Client: The target is an anti-sigma-factor antagonist (STAS) domain protein from Piscirickettsiaceae: MSLTSRVTEDAVNIYVEGNFDIGCYDEFNKALNDNLNTSSKFVIDLSKTTYMDSSALGMMLLLREKLGGQSSKVEFINVNDSVMKILCDAKFDQLFTINP

The starting antibody Fv, numbered sequentially along each chain, is: VH: EVQLVQSGAEVKKPGESLKISCKGSGYTFTDFFIGWVRQMPGKGLEWMGIIDIDFSYARYSPSFQGQVTISADKSITTAYLQWSSLKASDTAMYYCARLSLKPNDGEMYWGQGTLVTVSS VL: DIVMTQTPLSSPVTLGQPASISCRSSQSLEDWFGDNLLSWLQQRPGQPPRLLIYKASTRFSGVPDRFSGSGAGTDFTLKISRVEAEDVGVYYCMQLMSLPFTFGGGTKVEIK

Folding the sequences together gives this model.
Amino acid sequence: MSLTSRVTEDAVNIYVEGNFDIGCYDEFNKALNDNLNTSSKFVIDLSKTTYMDSSALGMMLLLREKLGGQSSKVEFINVNDSVMKILCDAKFDQLFTINP
Amino acid sequence: EVQLVQSGAEVKKPGESLKISCKGSGYTFTDFFIGWVRQMPGKGLEWMGIIDIDFSYARYSPSFQGQVTISADKSITTAYLQWSSLKASDTAMYYCARLSLKPNDGEMYWGQGTLVTVSS
Amino acid sequence: DIVMTQTPLSSPVTLGQPASISCRSSQSLEDWFGDNLLSWLQQRPGQPPRLLIYKASTRFSGVPDRFSGSGAGTDFTLKISRVEAEDVGVYYCMQLMSLPFTFGGGTKVEIK
């Protein structure tokens, strides 16, 4: 499992490989500390993400709250069918921009 | 009232299996994590692992990976800690604790403990 | 793993006097949200641990106000303003920033 970030001119891109779970919080925290004060949006690339748990969902909700509750500031991309079901069951399609 | 009630003390021999329990009540069981903590006689506290009840997904401290199994039964609001083959060095007090699903929330409730004694 | 270093090992104190316990972490416990993911636990003789303070300074429900937490980043302090007989026990700090969660070595508070 790994969480990495890359800043582009348009966004802070976060890549999660493997399990997106409570074990990612320290790496998530480090990525955000370096980049939270930018005016860029956050793009969460789930192309290599195999699983998400309640903690991962909680991390995204906290990020949304910190950014003022704006769905356009946090976007999910490359979401596979199993992770899409997890996101939709949590009503994230109503709270976030999701581009499969 | 949030309560975590653990199963009673165990006296076992090396090589035997064991499964101890932690029953939660007074809250929605699937909305929280359950963690397990070891306290060896006269020693401090050691984190063993944590389970996301709703997803039935456990994470282990590296030193306990492969040594124990953490599981849960949602239908009876109970989490478990299990050994397939006990060692004398497993003699300890074992606590369960309820943790919030919010990563930055430190609220926590503790079970009363289960003493496990493993002697030949 | 985040190493938690707790001092002193033992804190004998006169009844009614203050006690102070220090905890240092090997990396910052301040998260991106601005919270310090540090908890203080009390374990009275023969009893399970109980939560006193979370997020470095937030008192848990039912905990007397003589207990207070302070600090940020890597350095944290638990204070008991006036030690009572019921405060005898071992106090642990615990970090919740990174798995595995880790504890300080404990501080025994006792009446002298």

Consultant: All structures and outcomes discussed here are computed predictions, unverified by measurement.

Client: What does light Asp31Trp do?

Consultant: It is predicted to impair binding. Light Asp31, in CDR-L1, hydrogen-bonds to target Tyr25 and rests against it. Tryptophan removes the carboxylate and adds a bulky ring, which may spoil that pairing, but the variant cannot be placed reliably on the target. The starting design remains the parent sequence.

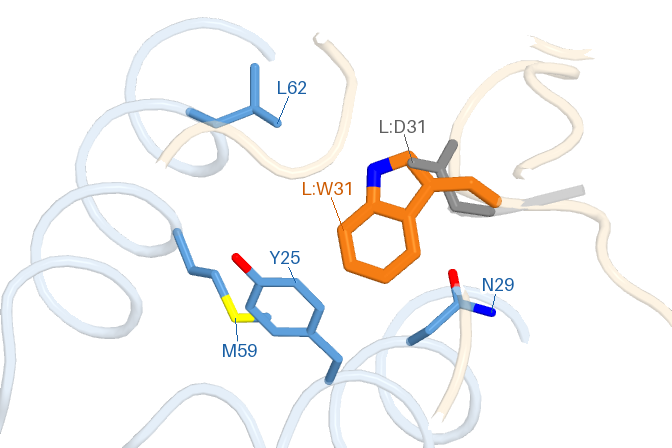
Light Asp31Trp is shown with the old side chain in gray, the new one in orange, and target Tyr25, Asn29, Met59 and Leu62 in blue. Here and below, any dashes link polar atoms that lie close in one sampled model; the text follows the consensus of the predictions, so the two can differ.

Client: What about heavy Leu101Pro, in CDR-H3?

Consultant: Predicted binding is stronger, and this design becomes the parent sequence. Proline keeps leucine's contact with target Ser54 and adds a backbone hydrogen bond to target Ser55. Heavy Phe33, Lys102 and Pro103 now reach target Ser54, Leu62 and Met59 respectively, while heavy Ile50 leaves target Ile22. The loop may be seated better as a whole.

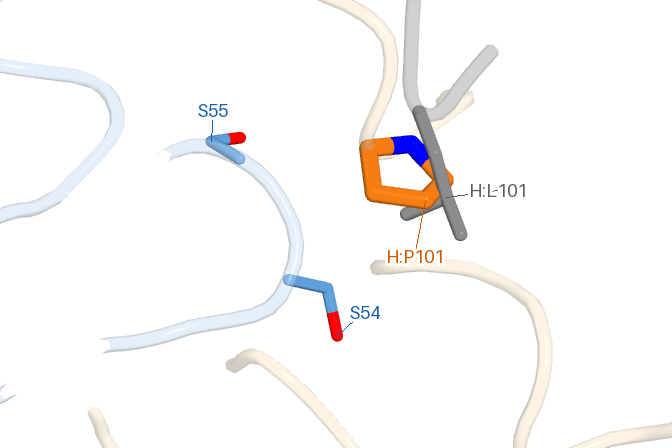
Heavy Leu101Pro appears beside target Ser54 and Ser55.

Client: And next door, heavy Lys102Leu?

Consultant: That edit is predicted to stabilize the complex, so it is carried forward. Lysine lies against target Leu62, whereas leucine settles on target Gly58. Glycine leaves a helix surface uncovered, which plausibly suits a nonpolar side chain better than a charged one. Heavy Phe55 also gains target Leu57, although heavy Asn104 loses target Leu62 and light Phe33 loses target Glu65.

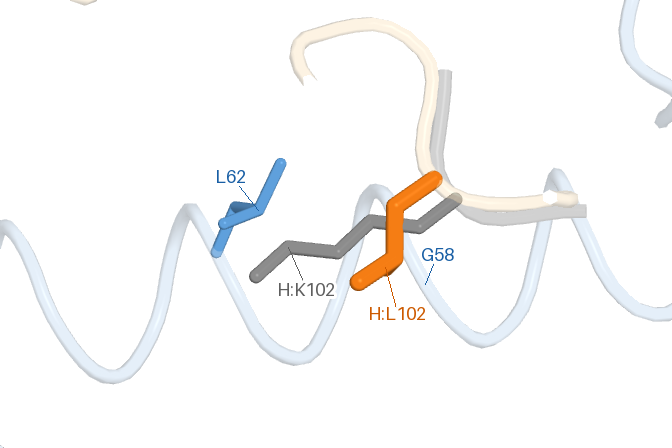
Heavy Lys102Leu is drawn with target Gly58 and Leu62.

Client: How does heavy Asp52Thr fare?

Consultant: Predicted binding is far weaker, and the edit is dropped. Heavy Asp52, in CDR-H2, sits near the like charge of target Asp53, but it also hydrogen-bonds to the backbone and side chain of target Ser54. Those bonds probably outweigh the repulsion, though there is no dependable bound structure to show what threonine does.

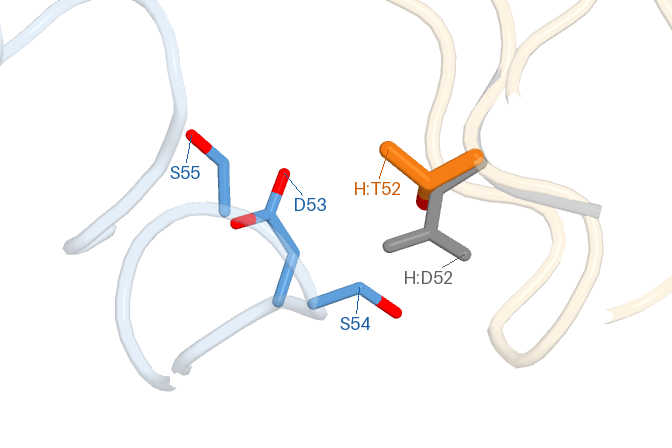
Heavy Asp52Thr is overlaid on the parent sequence's pose, near target Asp53, Ser54 and Ser55.

Client: What happens with light Trp32Leu?

Consultant: Predicted binding is about the same, so the parent sequence stands. This CDR-L1 tryptophan hydrogen-bonds to target Tyr25 and spreads across target Phe28, Asn29, Leu32, Leu36, Leu62, Leu63 and Lys66. Leucine gives up the target's Tyr25, Leu36, Leu62 and Leu63, and heavy Phe55 loses target Leu57. However, the backbone hydrogen bond to target Asn29 survives, and another forms to target Lys66. A smaller hydrophobic residue seems sufficient here.

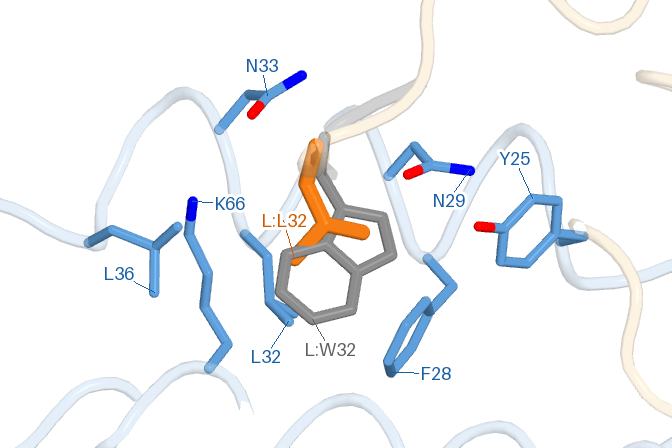
Light Trp32Leu is shown among target Tyr25, Phe28, Asn29, Leu32, Leu36 and Lys66.

Client: And heavy Pro103Tyr?

Consultant: It is predicted to destabilize the complex severely, so proline stays. This CDR-H3 proline rests on target Tyr25. Tyrosine is much larger and frees the backbone, so crowding or a changed loop shape could be responsible, but its placement is too uncertain to say.

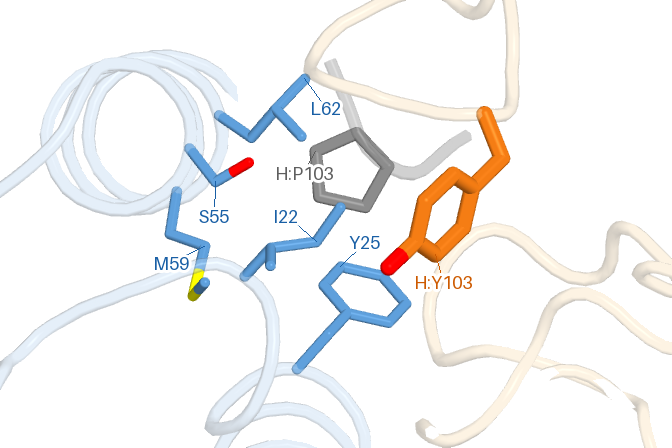
Heavy Pro103Tyr appears with target Ile22, Tyr25, Ser55, Met59 and Leu62.

Client: What does heavy Pro101Thr do?

Consultant: It leaves predicted binding essentially unchanged and is not adopted. Threonine touches target Ser54 and makes the backbone hydrogen bond to target Ser55, just as proline does. The proline ring itself therefore appears unnecessary at this position.

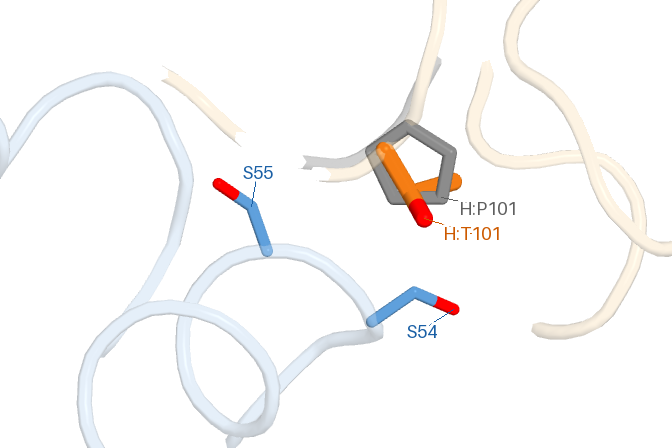
Heavy Pro101Thr is drawn beside target Ser54 and Ser55.

Client: How about light Gln27Trp, in CDR-L1?

Consultant: This design has weaker predicted binding and is set aside. Glutamine hydrogen-bonds to target Asp26, while tryptophan finds no lasting contact with the target. Heavy Phe55 also loses target Leu57. A flexible amide probably serves that acidic partner better than a rigid aromatic ring.

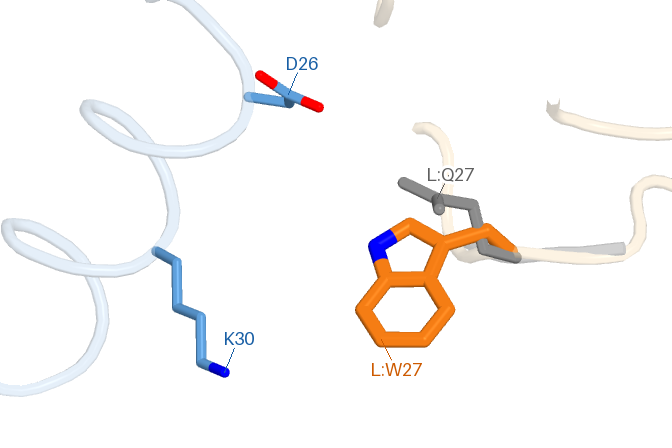
Light Gln27Trp is shown near target Asp26 and Lys30.

Client: What comes of heavy Pro103Asn?

Consultant: The edit is predicted to impair binding, so the parent sequence holds. Asparagine still meets target Tyr25, but light Trp32 loses its hydrogen bond to that residue, and heavy Phe55 parts from target Leu57. Together with the tyrosine result, this suggests that proline's compact, constrained shape helps arrange the surrounding interface.

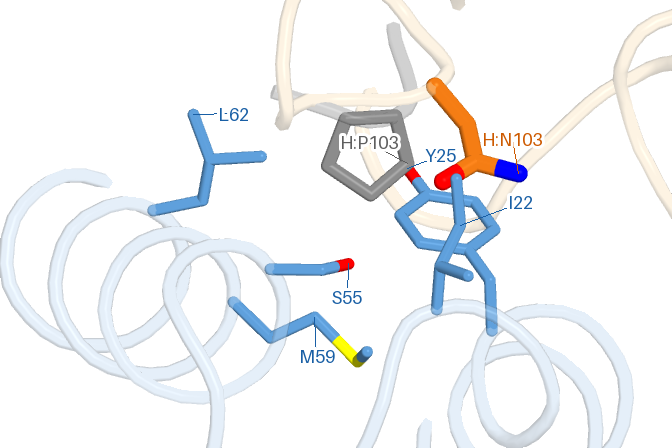
Heavy Pro103Asn appears with target Ile22, Tyr25, Ser55, Met59 and Leu62.

Client: And heavy Asp52Tyr?

Consultant: It is predicted to destabilize the complex greatly and is discarded. No trustworthy bound arrangement emerges, but a long aromatic side chain is unlikely to reproduce aspartate's hydrogen bonds to target Ser54. Small and large neutral replacements both fare poorly, pointing to a need for the carboxylate's particular geometry.

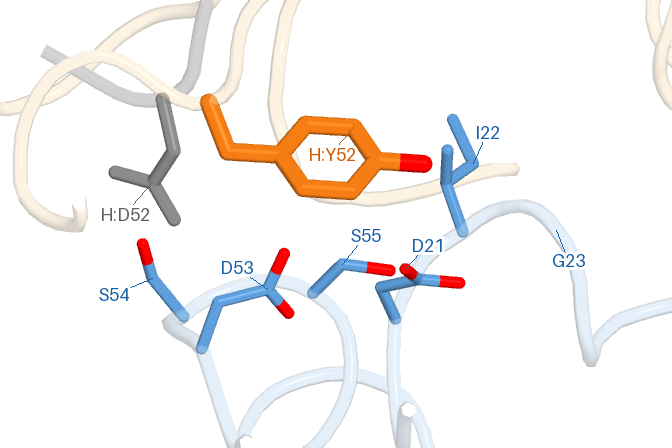
Heavy Asp52Tyr is drawn with target Asp21, Ile22, Asp53, Ser54 and Ser55.

Client: What about heavy Asn104Gly?

Consultant: Predicted binding hardly moves, and asparagine is retained. This CDR-H3 residue only grazes target Tyr25 and Leu62, and glycine makes no persistent contact. There is apparently little to lose by removing the side chain.

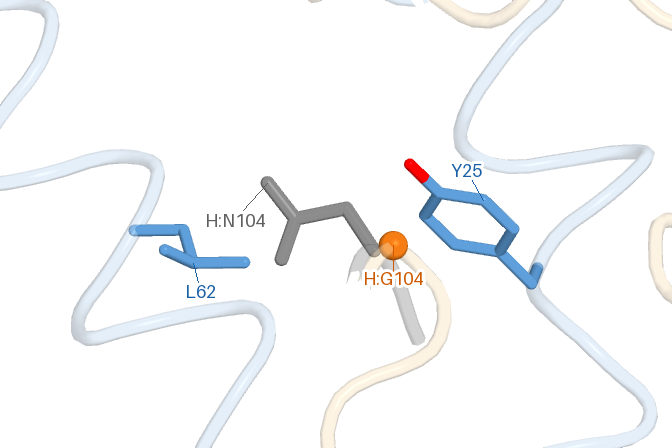
Heavy Asn104Gly is shown near target Tyr25 and Leu62.

Client: How does light Glu30Leu fare?

Consultant: It is predicted to improve binding and joins the parent sequence. This CDR-L1 glutamate merely brushes target Asn29 and Asn33, and leucine holds no steady contact, so direct contacts do not explain the gain. The effect may come through other residues. Light Trp32 gains target Asn33, light Phe33 gains target Tyr25, and heavy Asn104 regains target Leu62. In exchange, light Trp32 loses target Phe28 and its hydrogen bond to target Tyr25, while heavy Tyr57 stops packing against target Asn19.

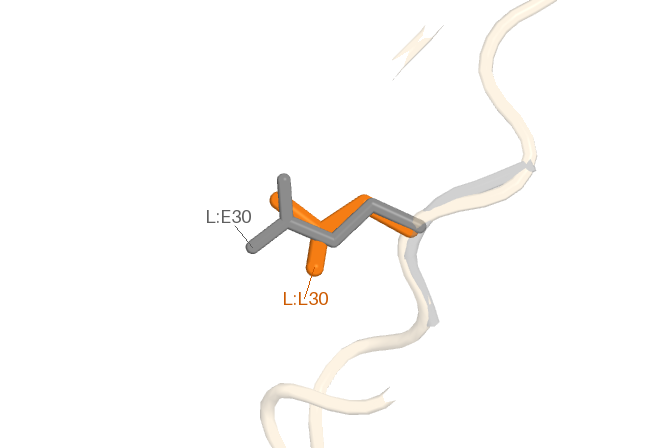
Light Glu30Leu is shown with no target residue close enough to draw.

Client: What does light Asp31Tyr do?

Consultant: Predicted binding is weaker, so aspartate stays. Tyrosine lies against target Tyr25 and Asn29 but lacks aspartate's hydrogen bond to the former. Backbone hydrogen bonds appear from heavy Pro101 to target Tyr25 and from light Leu30 to target Asn29, and heavy Pro103 reaches target Leu62. Yet light Trp32 loses target Asn33, and light Phe33 loses target Tyr25 and Phe28. As with tryptophan, aromatic bulk seems a poor substitute for a small hydrogen-bond acceptor.

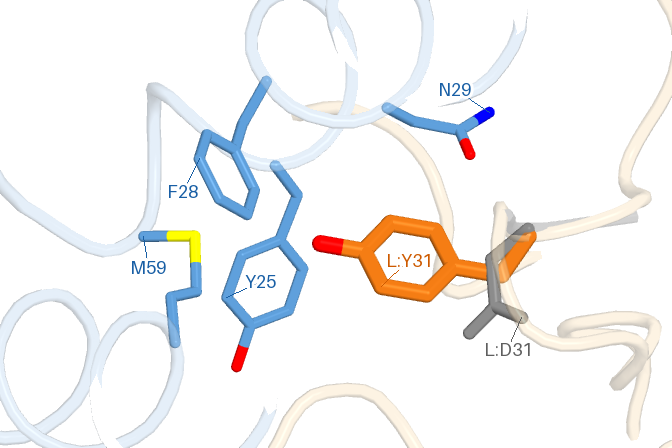
Light Asp31Tyr appears with target Tyr25, Phe28, Asn29 and Met59.

Client: And heavy Tyr57Gln, in CDR-H2?

Consultant: That edit is predicted to destabilize the complex and is left out. Tyrosine hydrogen-bonds to target Asn19 and Asp21 while pressing against target Asp21, Tyr51 and Asp53. Glutamine keeps only the contact with target Tyr51. Although polar, it presumably lacks the reach and flat surface to do both jobs.

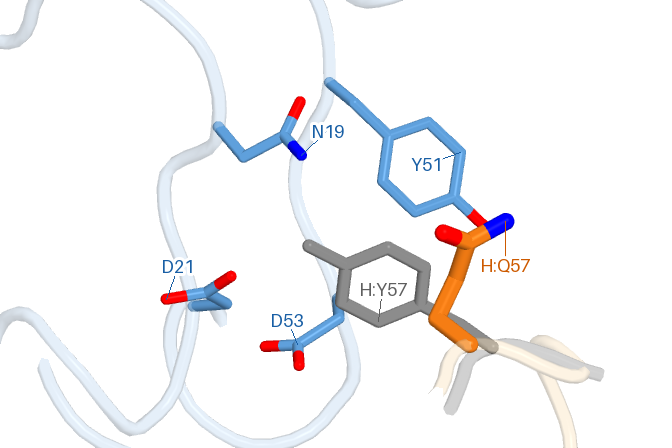
Heavy Tyr57Gln is drawn with target Asn19, Asp21, Tyr51 and Asp53.

Client: What happens with heavy Pro101Tyr?

Consultant: Predicted binding is comparable, and proline remains. Tyrosine keeps the contact with target Ser54 and adds target Gly58, but loses the backbone hydrogen bond to target Ser55. The extra packing may compensate, so that bond does not appear indispensable.

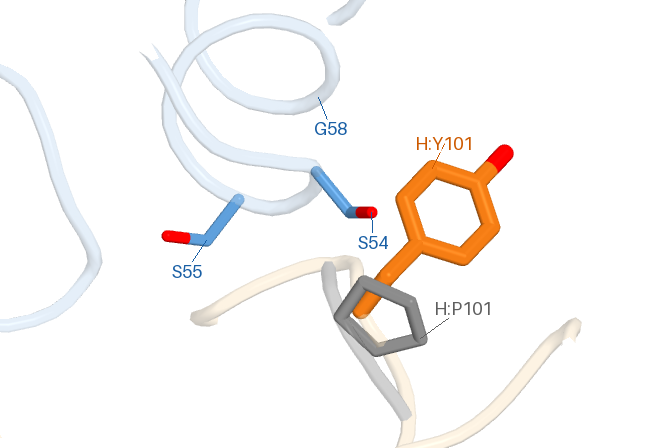
Heavy Pro101Tyr is shown beside target Ser54, Ser55 and Gly58.

Client: Which design comes out best overall?

Consultant: The one combining heavy Leu101Pro/Lys102Leu with light Glu30Leu. Its predicted binding is far stronger than the starting design's, with moderate confidence in the modelled interface. Its sequence is: VH: EVQLVQSGAEVKKPGESLKISCKGSGYTFTDFFIGWVRQMPGKGLEWMGIIDIDFSYARYSPSFQGQVTISADKSITTAYLQWSSLKASDTAMYYCARLSPLPNDGEMYWGQGTLVTVSS VL: DIVMTQTPLSSPVTLGQPASISCRSSQSLLDWFGDNLLSWLQQRPGQPPRLLIYKASTRFSGVPDRFSGSGAGTDFTLKISRVEAEDVGVYYCMQLMSLPFTFGGGTKVEIK

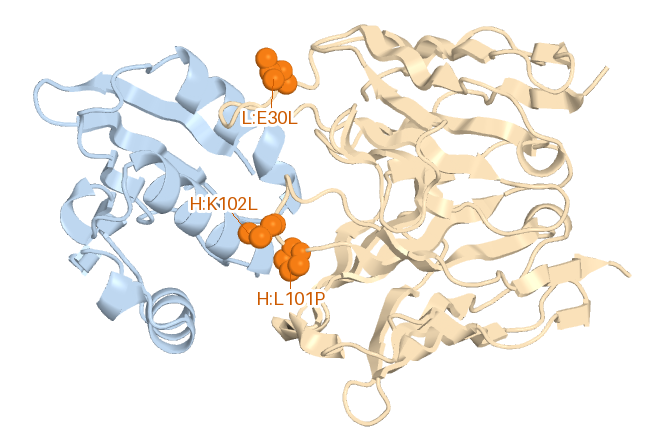
The whole final complex is shown with the target in pale blue, the binder in pale orange, and the side chains that differ from the start as orange spheres.

Client: So what does this target want from a binder?

Consultant: The predictions favor well-placed polar groups: aspartate at heavy 52 for target Ser54, tyrosine at heavy 57 for target Asn19 and Asp21, glutamine at light 27 for target Asp26, and aspartate at light 31 for target Tyr25. In CDR-H3 they favor leucine at heavy 102 over target Gly58 and proline at heavy 103 against target Tyr25 and Met59. Leucine is preferred to glutamate at light 30, probably for indirect reasons.

Heavy Phe33, heavy Phe55 and light Phe33 supply aromatic packing, and heavy Arg59 forms a salt bridge with target Asp21, though no edit tests them. There is latitude elsewhere: heavy 101 accepts proline, threonine or tyrosine, light 32 accepts tryptophan or leucine, and heavy 104 tolerates glycine.

The predictions argue against leucine at heavy 101, glutamine at heavy 57, replacing heavy Asp52 or Pro103, and trading the hydrogen bonds of light Gln27 or Asp31 for aromatic bulk.